# Reshaping a minibinder against a carrier domain

The binder covers a mostly helical patch of a carrier domain-containing protein from Myxococcota, where nonpolar side chains lie among acidic ones. It is a 79-residue minibinder that faces this surface with its first and third helices.

Target sequence: MSDSDLREKLREIIAEVSEVDEIPDETPFKELGIDSMMAIEIVAEVERTFKLSIPEDELKKMTHFTAVYDLVKSKLAAAA

Starting binder sequence: SLLKRRRLEKLKRIIRFVVKKLLELLEAAGKSPEDEAAVHDIVDQIMEAIKNWEPGDDLGELYRFINAKANEILAILSQ

Modelled complex:
């Protein structure tokens, strides 16, 4: 999966769960109106989509899009 | 009311999914039996609120209550 494909898929997941049309790279999710239920749902969907495990200590660091992208990319590289 | 019933059922599905993930996080965190009991009590409160919801009640208020309870669980997990 290319970096471009990964970013696109992650934006799709976040936008669909949150109903936020555009997910900027650096805007904190809290500022976009993404609440705790949405955040948990996003993480679980990311886990299902990419066959990953994201524990609480990593989940709490997923505060904006780039953090999510970097985390998922790192986990996919480790699984390869 | 049929439309409200459909929106309630969608909310129930989302909540079940969220609760499942929160309980998975609890299992991974290795919290004390007291903290585990506190989380399960909060989950019971969530399920009770859904069970007691009636047509005419504010669905947005139910959502906000459950979101606040999810935050309580996350706070326990972060300790």

Every structure and binding outcome here is a computed estimate, plausible but never measured.

## 1. K21Y

Is the binder predicted to be worse after K21Y than the starting design, the first running best?

Result: Yes, it is predicted to bind far worse. On binder helix 1, K21 lies against target I40 and A44, forms a salt bridge with E47 and hydrogen bonds to the backbone of I54. The tyrosine variant has no reliable placement on the target, probably because a rigid, neutral ring cannot stand in for a flexible chain with a charged tip.

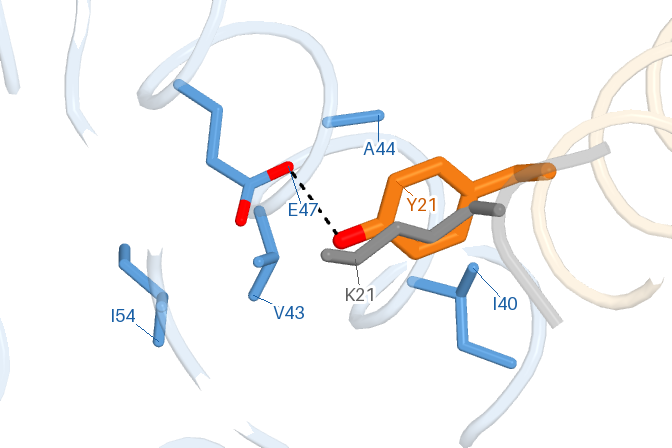
K21Y, with the old side chain gray, the new one orange and target residues, including I40, A44, E47 and I54, blue. Throughout, dashed lines are the polar contacts of just the one model drawn; the description keeps to bonds found in a majority of the models.

## 2. K21R

Is predicted binding impaired by K21R?

Result: Yes, severely. Arginine keeps the positive charge, yet the modelled binder settles into no clear position. Charge alone therefore seems insufficient: lysine's compact tip may fit between target E47 and the I54 backbone in a way that arginine's broad, flat end cannot.

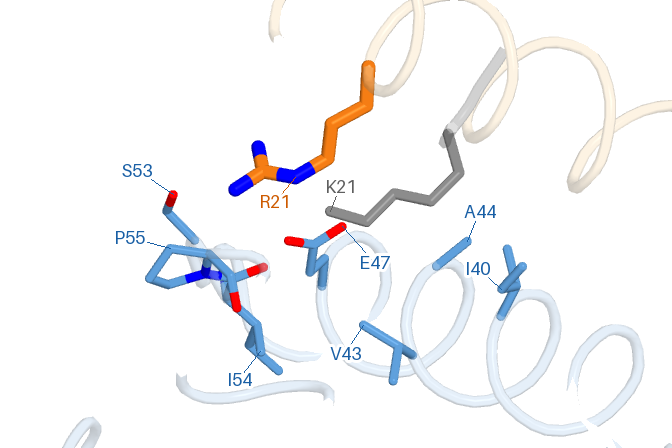
K21R beside target I40, A44, E47 and I54.

## 3. N67Y

Would N67Y be a gain or a loss for binding?

Result: A large predicted loss. N67, on binder helix 3, rests against target D35 and M37 and hydrogen bonds to the backbone of S36 and M37. With tyrosine, the arrangement of the complex becomes uncertain. Bonds to a backbone demand precise distances, which the longer side chain probably overshoots.

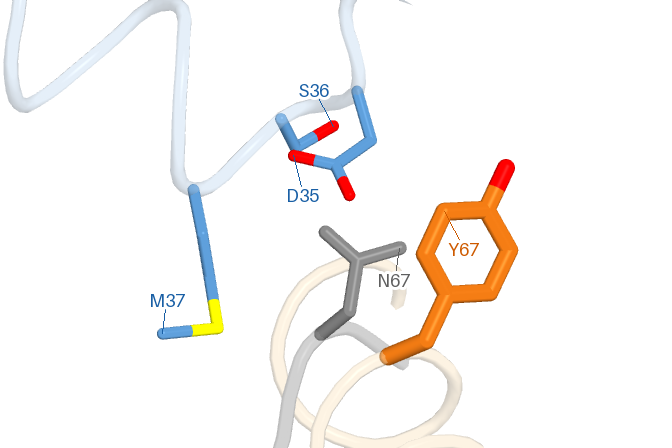
N67Y overlaid on the earlier design's pose, near target D35, S36 and M37.

## 4. L22I

Does L22I make a worse binder than the running best?

Result: Yes, a far worse one in the prediction. L22, on binder helix 1, touches target I40, while the isoleucine variant yields no trustworthy complex. Isoleucine is equally large and similarly nonpolar, but it branches closer to the backbone, so shape may be what matters here.

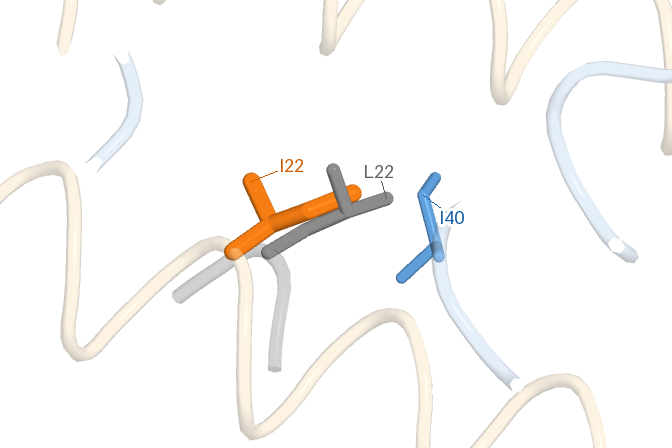
L22I superimposed on the earlier design's pose, next to target I40.

## 5. N67W

Does N67W impair binding?

Result: Yes, modelled binding is greatly impaired. As with tyrosine, no dependable pose emerges. Both results suggest that a bulky ring cannot replace the small amide that bonds to the backbone of target S36 and M37.

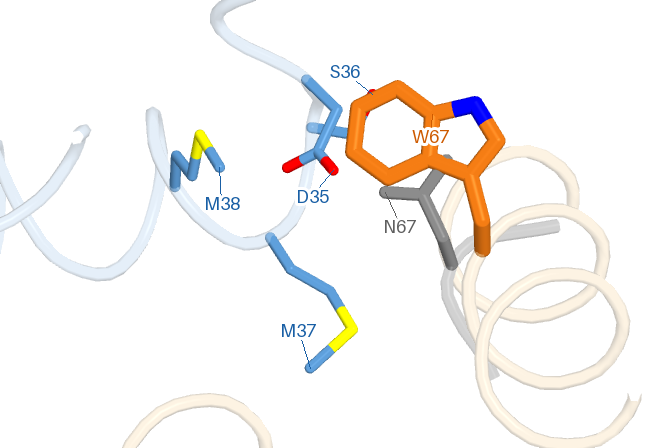
N67W laid over the earlier design's pose, with target D35, S36, M37 and M38.

## 6. L74S

Would binding gain or lose from L74S?

Result: It is expected to lose heavily. L74, on binder helix 3, covers part of target I40. The serine variant cannot be placed with confidence, perhaps because such a short, polar side chain leaves that nonpolar surface uncovered. The starting design remains the running best.

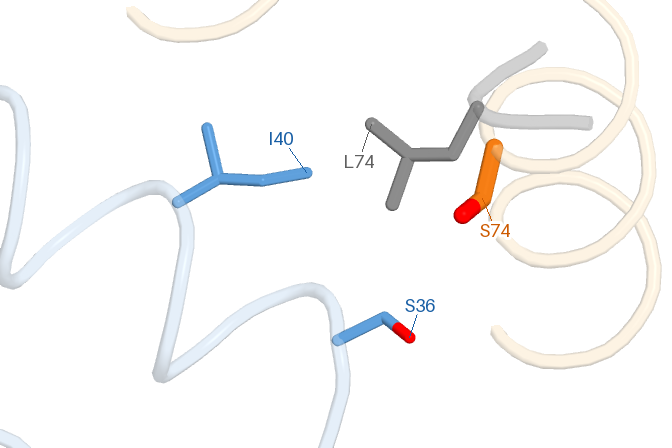
L74S set onto the earlier design's pose, near target S36 and I40.

## 7. L25Y

Is the binder worse with L25Y than the running best is?

Result: No, it is predicted to bind better. L25, on binder helix 1, leans on target P55 and E56. Tyrosine keeps these contacts, reaches target L59 and hydrogen bonds to the I54 backbone, so its greater reach and polar tip probably explain the gain. Elsewhere, binder I14 meets target E41, while binder F17 leaves target E41 and A44, and binder K21 also leaves A44. L25Y is carried forward.

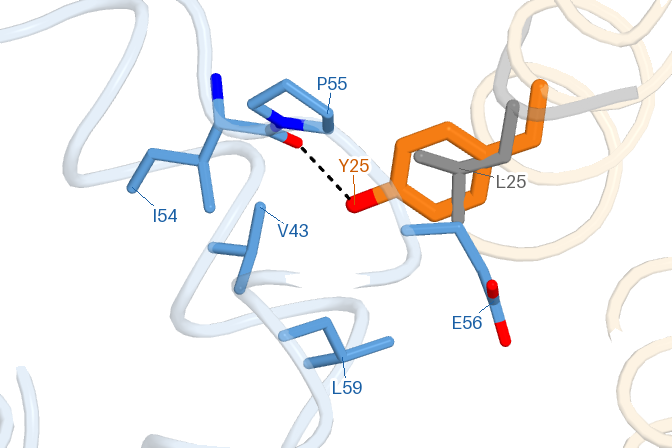
L25Y among target I54, P55, E56 and L59.

## 8. Y25K

Is binding weakened by Y25K?

Result: Yes, the computed binding is much weaker. Lysine might seem suited to an acidic neighborhood, but the variant finds no well-defined pose. The surface formed by target P55, E56 and L59 apparently prefers a substantial nonpolar body, which leucine and tyrosine both offer, to a thin, charged chain.

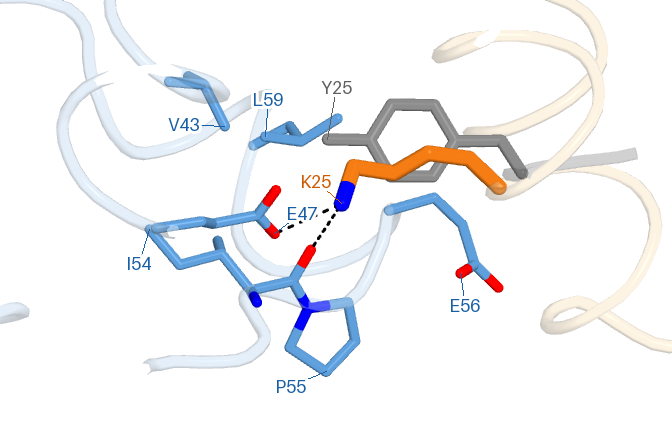
Y25K near target E47, I54, P55, E56 and L59.

## 9. E54G

Would E54G help or hurt binding?

Result: Neither, according to the prediction. Binder E54 sits in a loop, and neither it nor the glycine makes lasting contact with the target, which likely explains the indifference. The mutation is not kept.

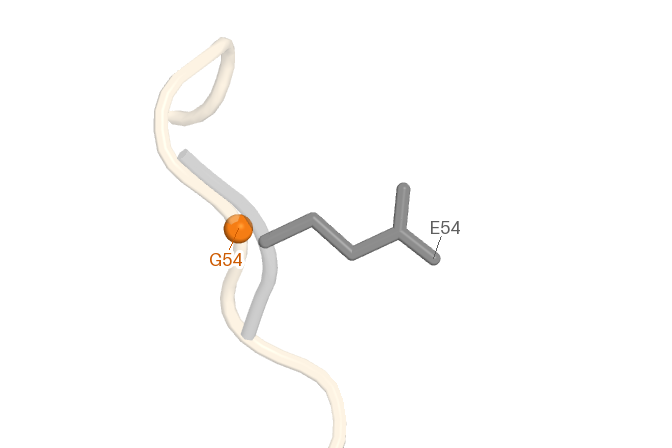
E54G on the binder, with no target residue close enough to draw.

## 10. Y25W

Does Y25W leave the binder worse than the running best?

Result: No, it is predicted to bind far better. Tryptophan retains tyrosine's contacts with target P55, E56 and L59 and its hydrogen bond to the I54 backbone, and extends to I40 and V43. Binder L74 also picks up target L59. The larger ring system seems to fill this nonpolar area more completely while still offering a hydrogen bond donor. This variant becomes the running best.

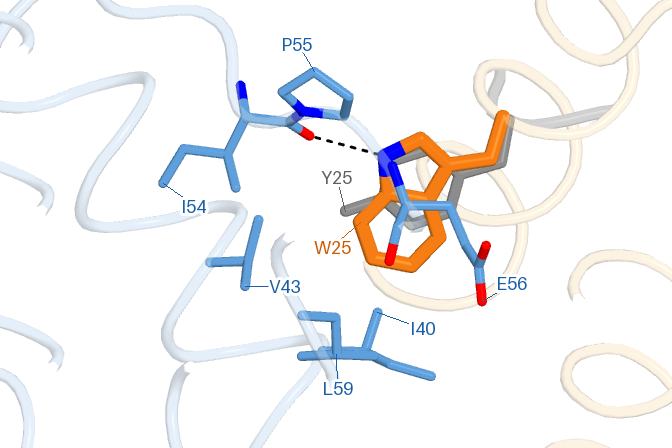
Y25W among target I40, V43, I54, P55, E56 and L59.

## 11. L77H

Does binding suffer with L77H?

Result: Yes, predicted binding suffers badly. L77, on binder helix 3, lies along target E56. Histidine stays there and adds a hydrogen bond to it, while binder L74 loses touch with target I40. These contacts do not clearly explain so large a drop, though the new bond may be poor compensation for leucine's nonpolar surface.

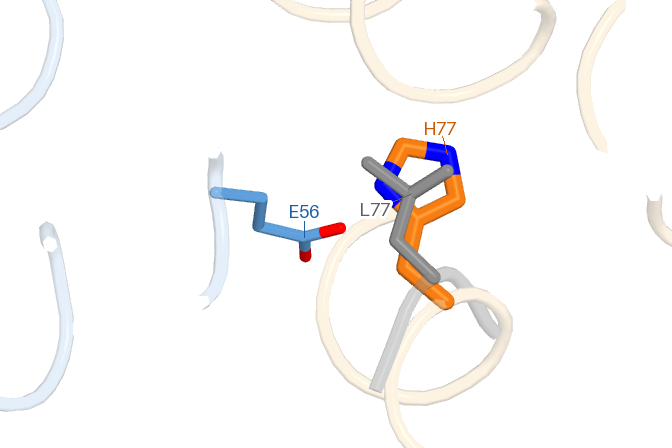
L77H beside target E56.

## 12. L74Y

Would L74Y be a gain or a loss at this interface?

Result: A large loss in modelled binding. Binder L74 spans target I40 and L59. Tyrosine keeps L59 but trades I40 for target E56, hydrogen bonding to its side chain and backbone. Binder N67 also loses its bond to the target S36 backbone. Together with L74S, this suggests that the position needs a medium-sized, fully nonpolar side chain.

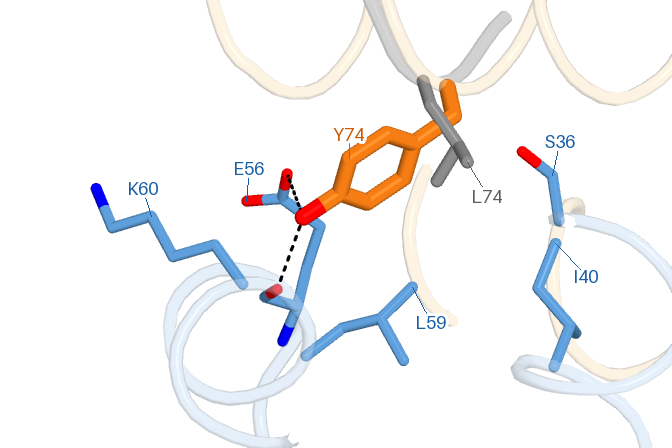
L74Y with target S36, I40, E56 and L59.

## 13. K10H

Is binding impaired by K10H?

Result: No, it is predicted to be preserved. K10, on binder helix 1, forms a salt bridge with target E19, whereas histidine has no persistent partner. The bridge appears to contribute little, as is common where water competes for the charges. The running best keeps K10.

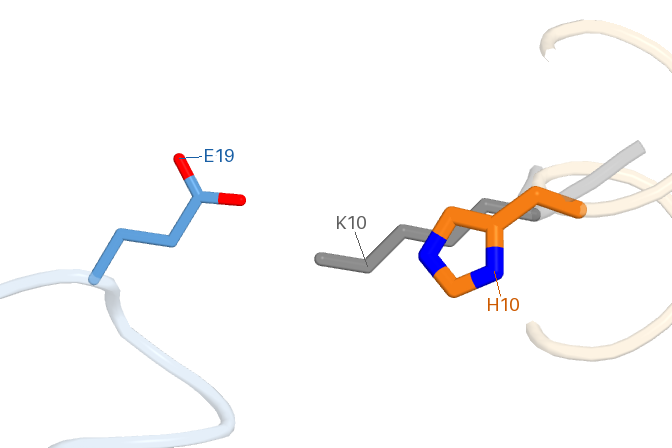
K10H near target E19.

## 14. I66A

Is the I66A variant a worse binder than the running best?

Result: No, it is expected to bind better. On binder helix 3, isoleucine and alanine both touch target M37, and with alanine, binder F17 regains target E41 and A44. The smaller side chain may let the binder settle more comfortably around M37, and alanine also favors helices. I66A joins W25 in the running best.

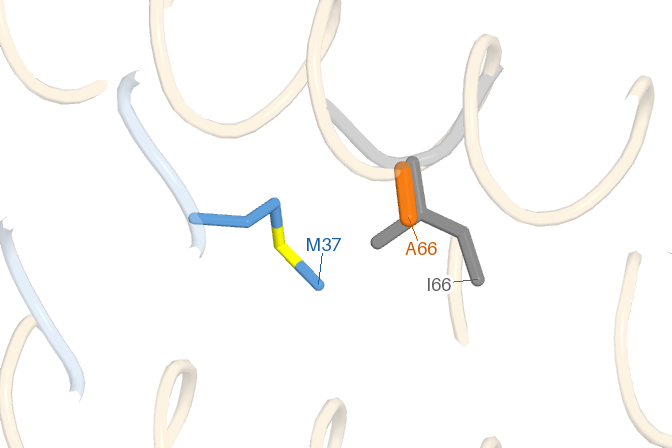
I66A next to target M37.

## 15. F17I

Would binding gain or lose from F17I?

Result: It gains, in the prediction. F17, on binder helix 1, rests on target E41 and A44, which isoleucine only grazes. The intermittent contact between binder K21 and target A44 also drops out. The contacts do not explain the improvement, but they suggest the ring is dispensable. F17I is carried forward.

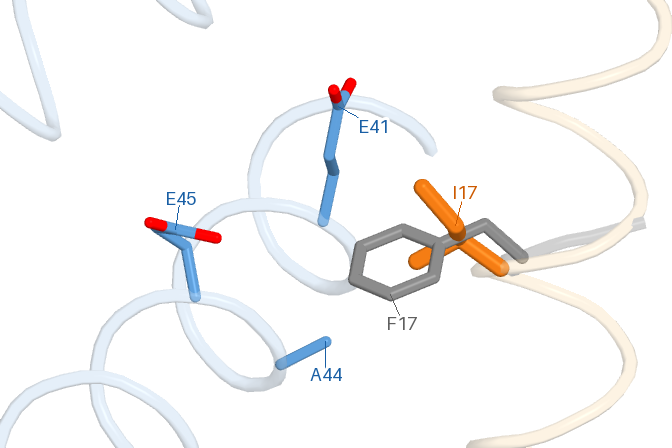
F17I facing target E41, A44 and E45.

## 16. L77Y

Is the binder worse after L77Y than the running best is?

Result: No, it is predicted to bind about the same. Tyrosine lies against target E56 as leucine does, while binder L74 shifts from target I40 to E56. L74 also leaves I40 in the L77H variant, so that change alone is unlikely to explain histidine's result. Tyrosine may simply retain more nonpolar surface. The running best keeps L77.

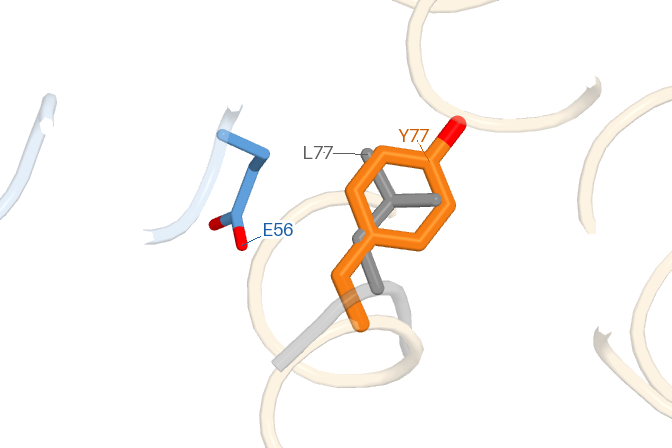
L77Y alongside target E56.

## 17. Y63H

Does Y63H impair binding?

Result: No, computed binding holds about level. Y63, on binder helix 3, hydrogen bonds to target D35 and presses against D35 and M37. Histidine gives up the packing against D35 but keeps the hydrogen bond and the M37 contact, which may be all this position needs. The mutation is not adopted.

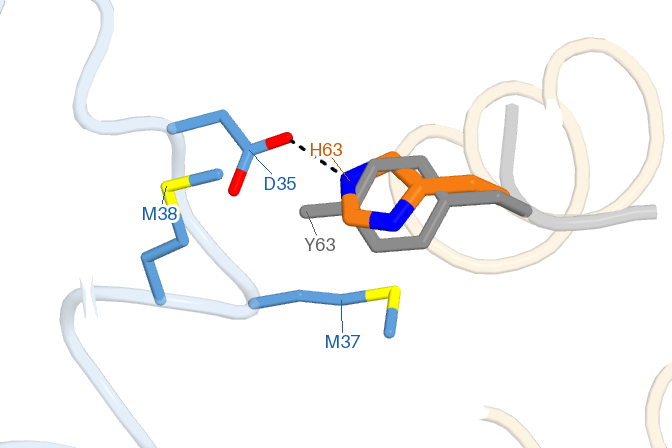
Y63H near target D35, M37 and M38.

## The best design overall

The best design carries L25W, I66A and F17I relative to the start. It is predicted to bind far better than the starting design, and its interface is modelled with confidence.

Final binder sequence: SLLKRRRLEKLKRIIRIVVKKLLEWLEAAGKSPEDEAAVHDIVDQIMEAIKNWEPGDDLGELYRFANAKANEILAILSQ

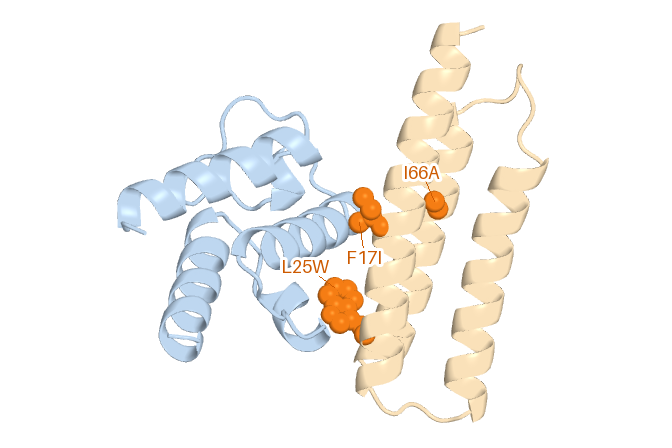
The final complex, with the target pale blue, the binder pale orange and the changed binder side chains I17, W25 and A66 as orange spheres.

## What does this target want from a binder?

The predictions favor closely fitted nonpolar cover over target M37, I40, V43 and L59. Binder V18, L22, W25 and L74 converge on target I40. Tryptophan is the best residue tried at binder position 25, where it combines broad packing with a hydrogen bond to the target I54 backbone. Leucine is preferred at binder positions 22 and 74. Larger is not always better, since alanine outperforms isoleucine at 66 and isoleucine outperforms phenylalanine at 17.

Around this center, the predictions favor polar side chains of a particular shape: lysine at binder position 21 to pair with target E47, and asparagine at 67 to bond to the backbone of target S36 and M37. There is more freedom elsewhere on the binder, with histidine tolerated at 10 and 63, glycine at 54 and tyrosine at 77.

The binder changes they disfavor are large rings at 67, tyrosine or arginine at 21, isoleucine at 22, lysine at 25, serine or tyrosine at 74, and histidine at 77. In these models, a new hydrogen bond to target E56 does not appear to repay the loss of a well-fitted leucine.